Client: The target is a DUF2237 domain-containing protein from Dikarya, possibly just one domain of it: MSKSLNVFKQPLTLHSTTPLTGYLRTGYCEVPASDFGNHAIAAEVTEEFLDFTAKQGNDLRPIPGMKGGCKWCLCASRWLEAFEARERDPSGEKIVPKVWLSATNEKALGKVRLEDLRAFAVDGKE

The starting design is a 93-residue minibinder: DDEEAEKIEKKIRKYIRKKRKEGVSKKELRKIFKLLKLVHENPDGLGQIKYKILKYKIVKEIKEKFPVKEYGDRADIIFAGLLLKAINKVLKE

Predicted structure:
């Protein structure tokens, strides 16, 4: 169980153990002081995102089993790059990963607005 | 743990500044920074990239002088993150 809080100030929920994700590889999107990248965003990536972020210098495909549909704790700025590019990219909004707000660390909010995350949230009805 | 991590990062940063005065270039630090970002984003590929990073004498020295309190791959991830932060701050100077 994580002691970190999600974007609702509630206990951070597990994101994925298959693949085993998180900066510390605990399955939680924990963001300790050592986490330069702020891997706070509990995402489900798309093939379009993987192509997009690779072009930005963030190639995730070398991660074993990484493909569209995989859950992964993303660097907040990399999610934001995709979000900001969505209107000019040929693939449109498909480049923006879905997010699980209950599993997204509150530290994401230092970089990304909650309403922008809500627009792509799977669990935003809560 | 965050307090300890920040103390270690500060010690690393001071050591890098010392080595800058002794001749370690910003160009070399930028090369190390780029490799650390690859490890930081994909630690599962750690073996080959870690080996490349440890070829740099300053990285070996820092790892020996300022060990992190963790075990296995988690220690390497934390070390890479702290070193990345320290180098970034020195390069902004």
């Amino acid at each position: 169980m994580s002691k970190s809080l999600n974007v609702f100030k509630q206990p951070l929920t597990l994101h994925s153990t298959t693949p085993l994700t998180g900066y510390l590889r605990t399955g939680y999107c924990e963001v300790p002081a050592s986490d330069f990248g702020n891997h706070a965003i509990a995402a489900e990536v798309t093939e379009e995102f993987l192509d997009f972020t690779a072009k930005q210098g963030n190639d995730l495909r070398p991660i074993p089993g990484m493909k569209g549909g995989c859950k992964w704790c993303l660097c907040a700025s990399r999610w934001l790059e995709a979000f900001e590019a969505r209107e000019r990219d040929p693939s449109g909004e498909k480049i923006v990963p879905k997010v699980w707000l209950s599993a997204t660390n509150e530290k994401a909010l230092g970089k990304v607005r909650l309403e922008d995350l809500r627009a792509f949230a799977v669990d935003g009805k809560e | 743990d965050d307090e300890e991590a920040e103390k270690i990062e500060k010690k690393i940063r001071k050591y890098i500044r010392k080595k800058r005065k002794e001749g370690v270039s910003k160009k070399e630090l930028r090369k190390i920074f780029k490799l650390l970002k690859l490890v930081h984003e994909n630690p599962d590929g750690l073996g080959q990239i870690k080996y490349k990073i440890l070829k740099y004498k300053i990285v070996k020295e820092i790892k020996e002088k300022f060990p992190v309190k963790e075990y296995g791959d988690r220690a390497d991830i934390i070390f890479a993150g702290l070193l990345l932060k320290a180098i970034n701050k020195v390069l902004k100077e």

How does it sit on the target?

Consultant: All the structures and binding outcomes here are computed, and none is measured. The binder lays helices 2 and 5 against a site made mostly of loops. Its F33, H40, L84, K85 and N88 surround target F36. H40 also hydrogen-bonds to target D35 and the backbone of G37, while binder D2 and K85 both bond to the backbone of target A33. Along helix 5, I77 meets target Y23, and I78 and L82 rest against target S34.

Client: With the binder swap N42S, would it hold the target more firmly?

Consultant: No, about as firmly as before, the prediction says. N42, in helix 2, leans on target I63, whereas the shorter serine finds no lasting partner. That contact seems to matter little. The starting design remains the parent sequence, the one each variant is built on and compared with.

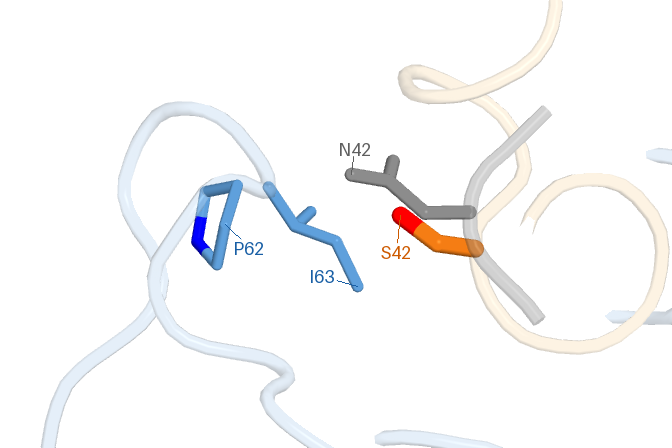
N42S near target P62 and I63, with the old side chain gray, the new one orange and target residues blue. These views use one predicted model apiece and draw its polar contacts as dashes; the discussion ignores those that don't recur across predictions.

Client: Does the H40F+N42S variant bind more tightly than the parent sequence?

Consultant: No, it is predicted to bind far less tightly, and it has no reliable placement on the target. Phenylalanine keeps a ring at position 40 but cannot make histidine's side-chain hydrogen bonds. Since N42S alone changes little, H40F is the likely cause.

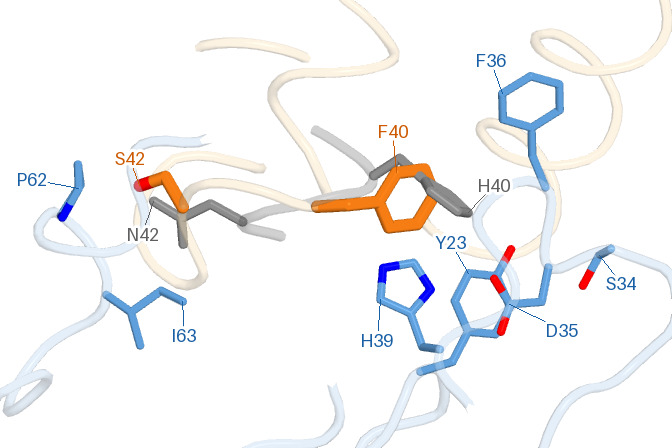
H40F+N42S overlaid on the parent's pose, near target Y23, D35, F36, H39 and I63.

Client: Would you rate L82M as positive, negative or null for affinity?

Consultant: Negative, most likely, as modelled. Binder L82 lies against target S34, and with methionine the binding position becomes uncertain. Both side chains are hydrophobic, so leucine's shape may be what suits this spot.

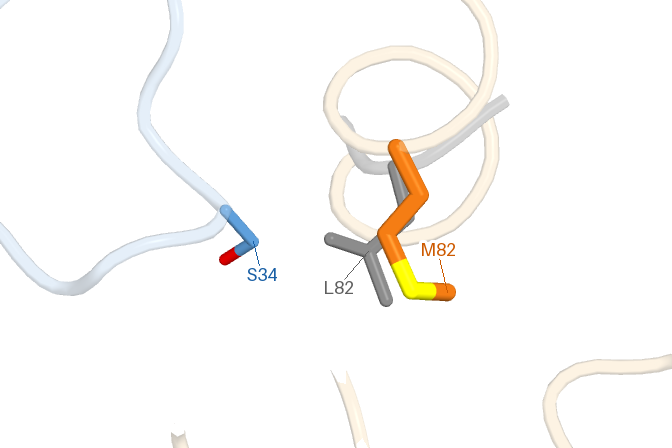
L82M beside target S34.

Client: Does E41F+I77L+L84F weaken or strengthen binding?

Consultant: It greatly weakens predicted binding. In the parent, E41 in helix 2 grazes target H39, N58, L60 and C75, I77 touches target Y23 and bonds to it through its backbone, and L84 meets target F36. The variant has no dependable structure on the target. The added rings may crowd the interface, but no single swap can be blamed.

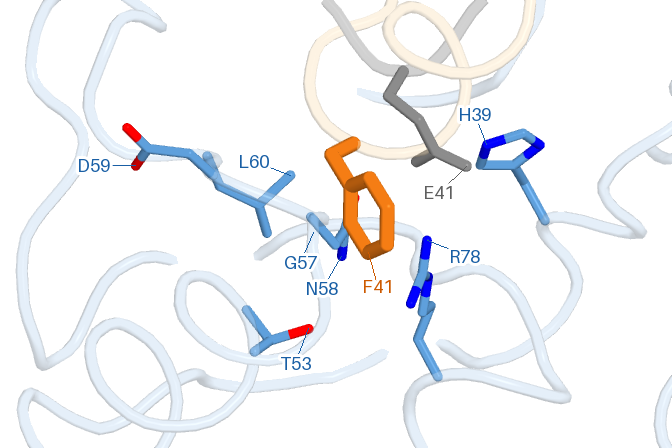
E41F overlaid on the parent's pose, near target H39, N58, L60 and R78.

Client: Would L38K+P43Q give a firmer hold?

Consultant: Yes, a firmer one is predicted. P43, in the loop after helix 2, simply rests on target R25. Glutamine hydrogen-bonds to R25 and to the backbone of target Y23 and C73, and lies against target H39. Its amide can donate and accept hydrogen bonds, which suits exposed backbone. Binder E41 also gains a backbone bond to H39, and binder K37 loses its close approach to the similarly charged target R78. Position 38 has no lasting contact either way, so Q43 looks influential, though the swaps are not separated. Both enter the parent sequence.

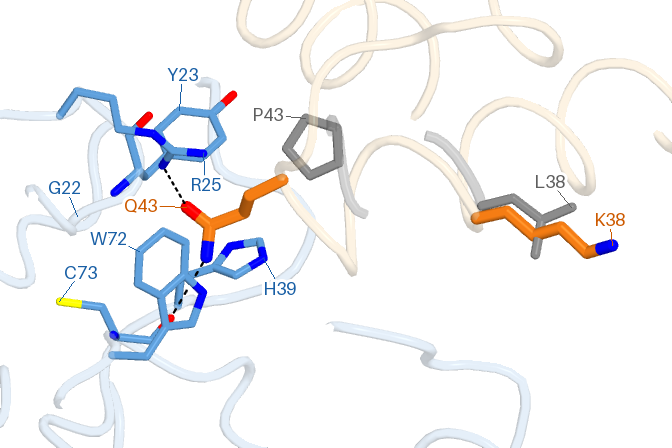
L38K+P43Q with the old binder overlaid on the new pose, near target Y23, R25, H39 and C73.

Client: Does the D2L variant bind more tightly than this parent?

Consultant: No, much less tightly in the prediction, with no clear docking position. D2, in helix 1, touches target A33 and hydrogen-bonds to its backbone. Leucine's side chain cannot make that bond, which may loosen this end of the binder.

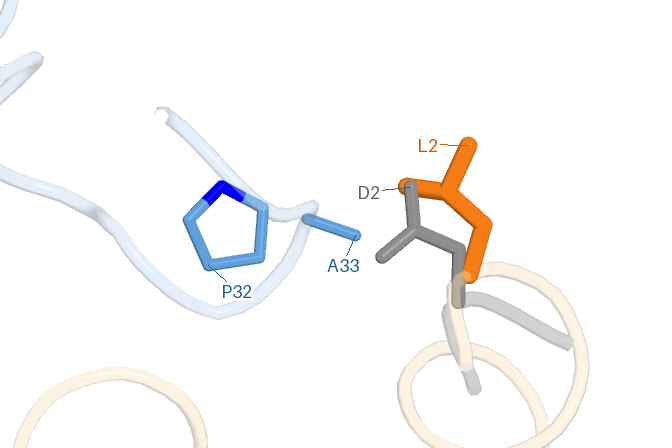
D2L beside target P32 and A33.

Client: How do you rate A5R+E6P+L82K for affinity?

Consultant: Strongly negative, as computed. A5 and E6 in helix 1 skim target A33, and L82 meets target S34; the variant cannot be placed reliably. Proline can disrupt a helix, arginine adds bulk and lysine puts charge at a packing position, so any of them could contribute.

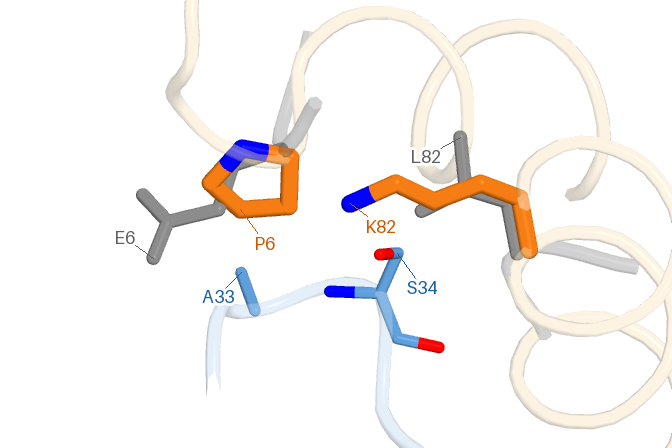
E6P and L82K overlaid on the parent's pose, near target A33 and S34.

Client: Does L82I+K85R+N88H weaken or strengthen binding?

Consultant: It is predicted to weaken it. These helix 5 positions keep their contacts with target A33, S34 and F36, but things shift elsewhere. Binder H40 loses hydrogen bonds to target D35 and H39, and Q43 loses its backbone bond to target R25, while N42 picks up target G57 and N58. The swaps may together nudge the binder into a poorer fit.

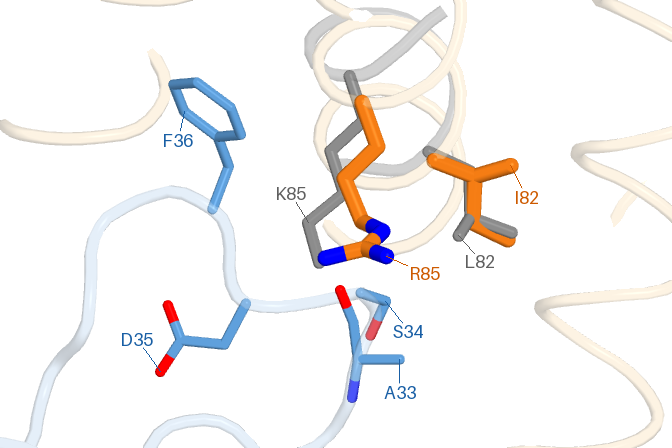
L82I and K85R near target A33, S34, D35 and F36.

Client: With K85E, would the binder hold on more firmly?

Consultant: No, far less firmly by prediction, and its placement becomes doubtful. K85 bonds to the backbone of target A33 and lies along target F36. Glutamate is shorter, cannot donate that hydrogen bond and may be repelled by target D35.

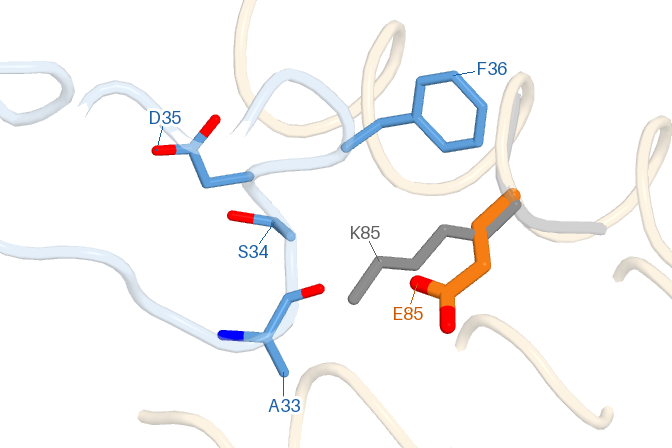
K85E overlaid on the parent's pose, near target A33, D35 and F36.

Client: Does the K85Q variant bind more tightly than the parent sequence?

Consultant: No, less tightly as modelled, though the loss is smaller than with glutamate. Glutamine keeps both the bond to target A33 and the packing against F36, so the contacts don't explain it. Lysine's charge or reach may help.

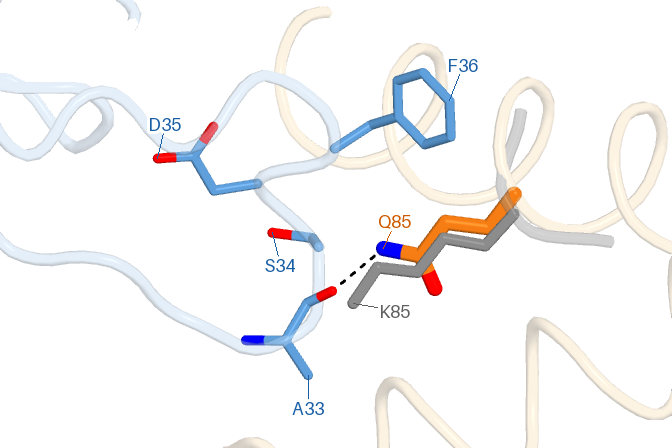
K85Q near target A33, D35 and F36.

Client: Is D2R positive, negative or null for affinity?

Consultant: It is expected to be very negative. No trustworthy arrangement replaces the one in which D2 bonds to target A33. With leucine also faring badly, this position seems to prefer a short, acidic side chain.

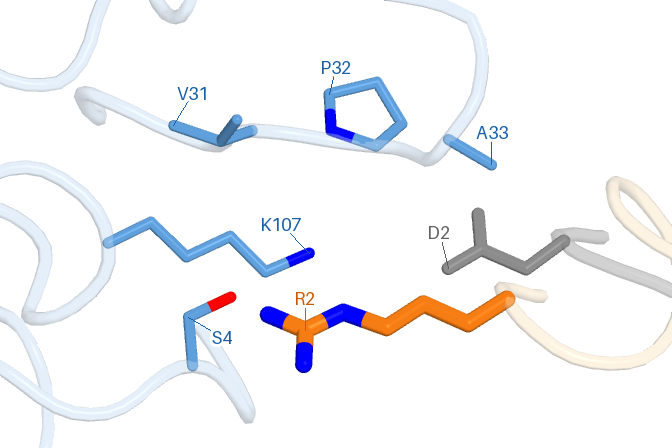
D2R near target V31, P32, A33 and K107.

Client: Does H40E+Q43P+Q48M weaken or strengthen binding?

Consultant: Neither; predicted binding is steady. Glutamate at 40 gives up histidine's contacts with target Y23, D35 and F36, but keeps hydrogen bonds with G37 and H39. Proline at 43 returns to resting on target R25, and position 48 in helix 3 has no lasting contact either way. Losing so much at no cost is unexplained; the swaps may offset one another. Evidently neither H40 nor Q43 is indispensable. The parent sequence stays.

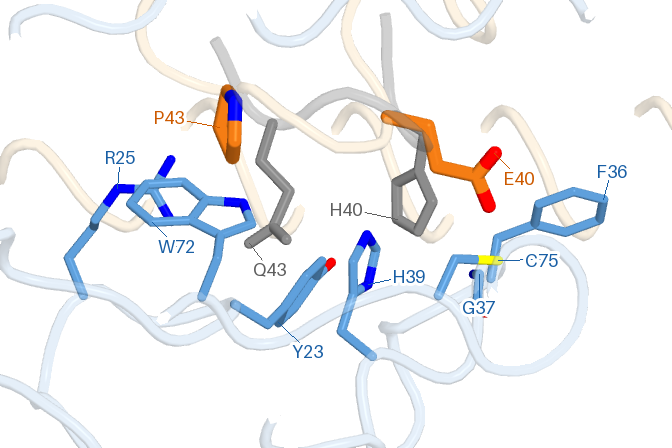
H40E and Q43P near target Y23, R25, F36, G37 and H39.

Client: Would D2W+E6H+Q43H make the hold firmer?

Consultant: No, a far looser hold is predicted, without a reliable bound structure. The swaps alter D2's bond to target A33, E6's light touch there and Q43's bonds around target R25. The other position 2 variants make D2W a suspect, but it is not isolated here.

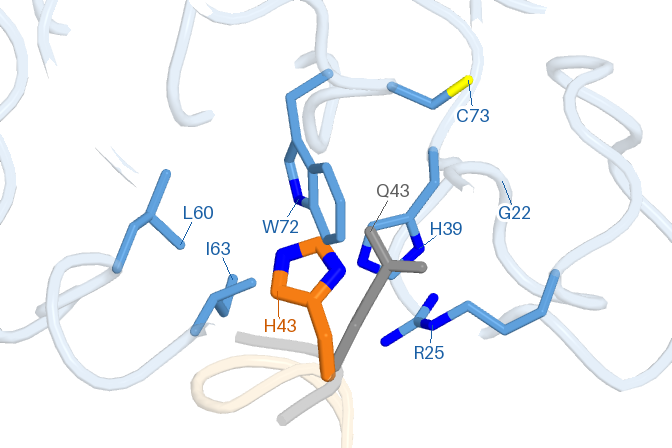
Q43H near target R25, H39, W72 and C73.

Client: Does the E6D variant bind more tightly?

Consultant: No, about as tightly, as computed. Both acidic side chains only brush target A33, so shortening this one plausibly matters little. The parent keeps E6.

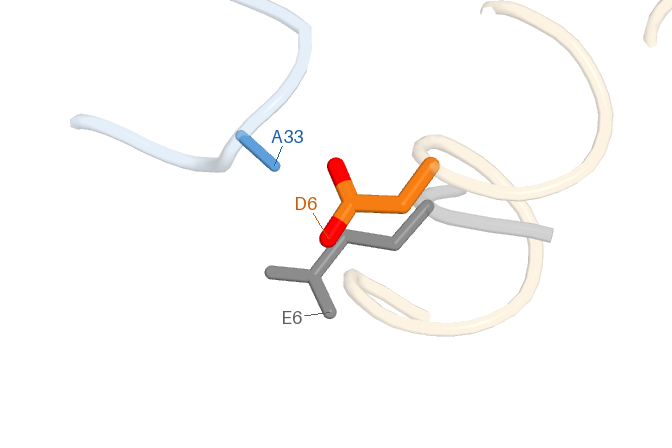
E6D beside target A33.

Client: How would you rate F33Y+G81S+L82F?

Consultant: Sharply negative for predicted affinity, with no convincing placement. Binder F33 in helix 2 sits against target F36, G81 in helix 5 skims target Y23, S34 and F36, and L82 meets S34. Every swap adds bulk, so crowding is plausible, although their shares are unknown.

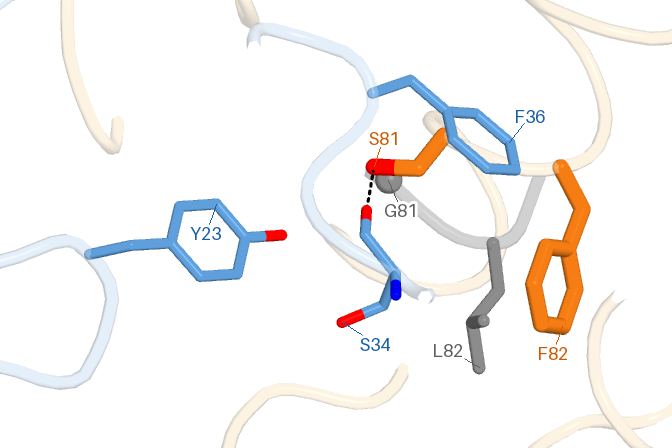
G81S and L82F near target Y23, S34 and F36.

Client: On the present parent sequence, does N42S weaken or strengthen binding?

Consultant: It strengthens predicted binding. Here N42 leans on target L60, while serine only brushes target N58, D59, L60 and I63. Binder D2 gains contact with target P32, and H40 with target H39. Against that, Q43 loses its backbone bond to target R25, I78 leaves target S34, and K37 again nears target R78. The same swap is neutral in the starting design, so its benefit appears to depend on L38K+P43Q, perhaps because a smaller neighbor lets the altered loop settle. S42 is carried forward.

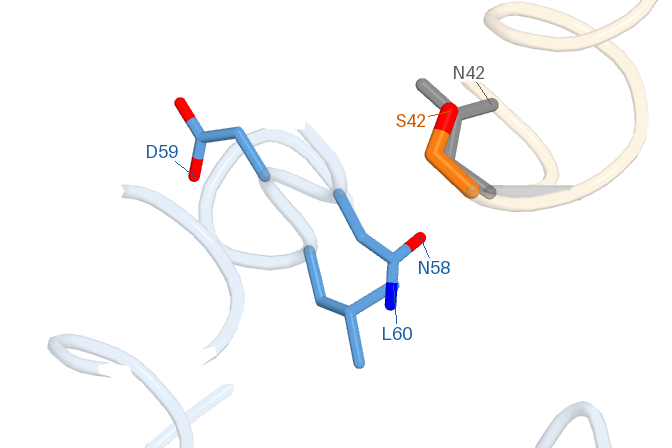
N42S near target N58, D59 and L60.

Client: With A5L, would the binder hold on more firmly?

Consultant: No, much less firmly, the prediction says. Alanine hardly reaches target A33, whereas leucine presses against it. Binder E41 loses contact with target C75, but contacts with target L24, R25 and S34 are gained, so the contacts don't account for so large a drop.

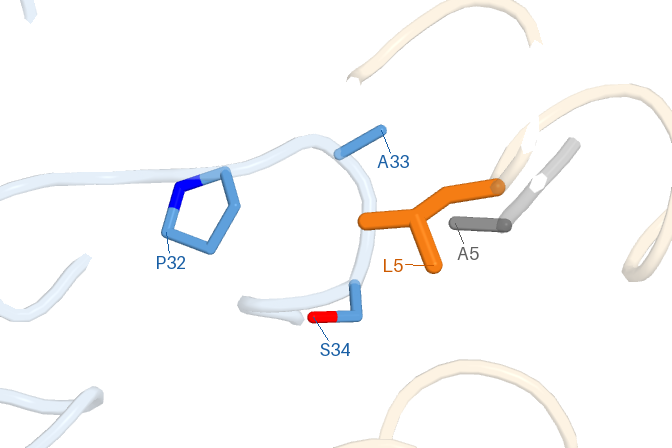
A5L near target P32, A33 and S34.

Client: Does the A5L+K52Y+E61I variant bind more tightly than the parent sequence?

Consultant: Yes, it is predicted to bind more tightly. L5 now just grazes target P32, A33 and S34. Positions 52 and 61, in helices 3 and 4, have no lasting target contact before or after. Binder K37 gains packing with target F36, Q43 with target W72 and I78 with target S34, while H40 loses its packing with target H39. Since A5L alone is harmful, one or both of the other swaps must compensate, perhaps by adjusting how the helices sit together. All three are kept.

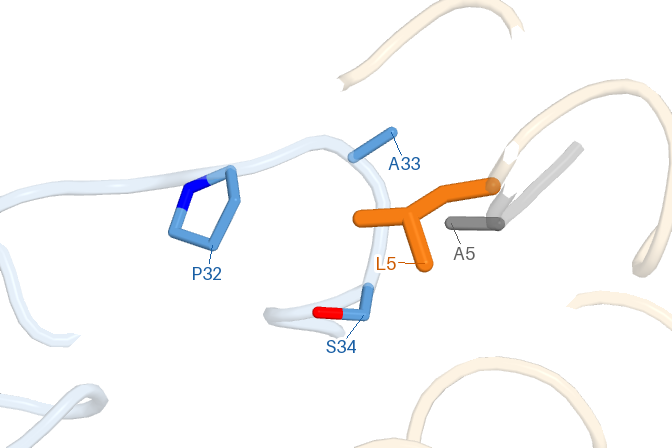
The A5L swap of this variant beside target P32, A33 and S34.

Client: Which design is best overall?

Consultant: The one carrying A5L+L38K+N42S+P43Q+K52Y+E61I, predicted to bind far better than the start: DDEELEKIEKKIRKYIRKKRKEGVSKKELRKIFKLLKKVHESQDGLGQIKYYILKYKIVKIIKEKFPVKEYGDRADIIFAGLLLKAINKVLKE

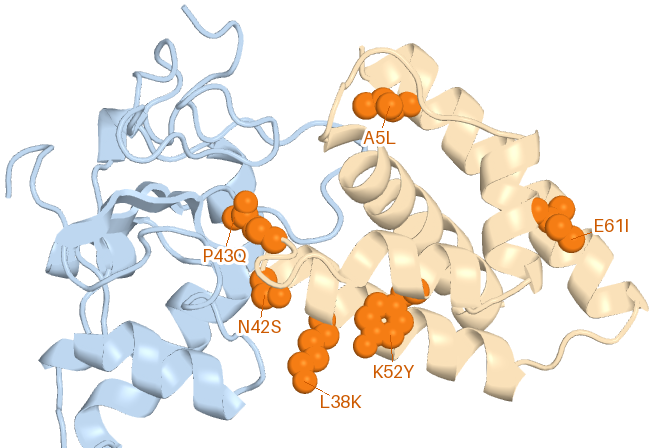
The final complex, with the target pale blue, the binder pale orange and side chains that differ from the start as orange spheres.

Client: What does this target want from a binder?

Consultant: The predictions favor a close wrap around target F36, supplied by binder F33, K37, H40, L84, K85 and N88, with hydrophobic I77, I78 and L82 covering target Y23 and S34. They favor aspartate at 2 and lysine at 85, both bonding to the backbone of target A33, and leucine at 82. Every variant that changes one of those three fares worse.

Around the end of helix 2, they favor polar side chains: a hydrogen-bonding residue at 40 and a small serine at 42 beside glutamine at 43, which reaches target R25 and C73. In the final model, binder E41 also forms a salt bridge with target R78, and K38 touches target G57.

They argue against phenylalanine at 40, large side chains at 2, negative charge at 85, leucine at 5 on its own and, less certainly, added bulk around target S34 and F36. They also favor judging swaps in combination, since residues away from the interface can change what a contact position tolerates.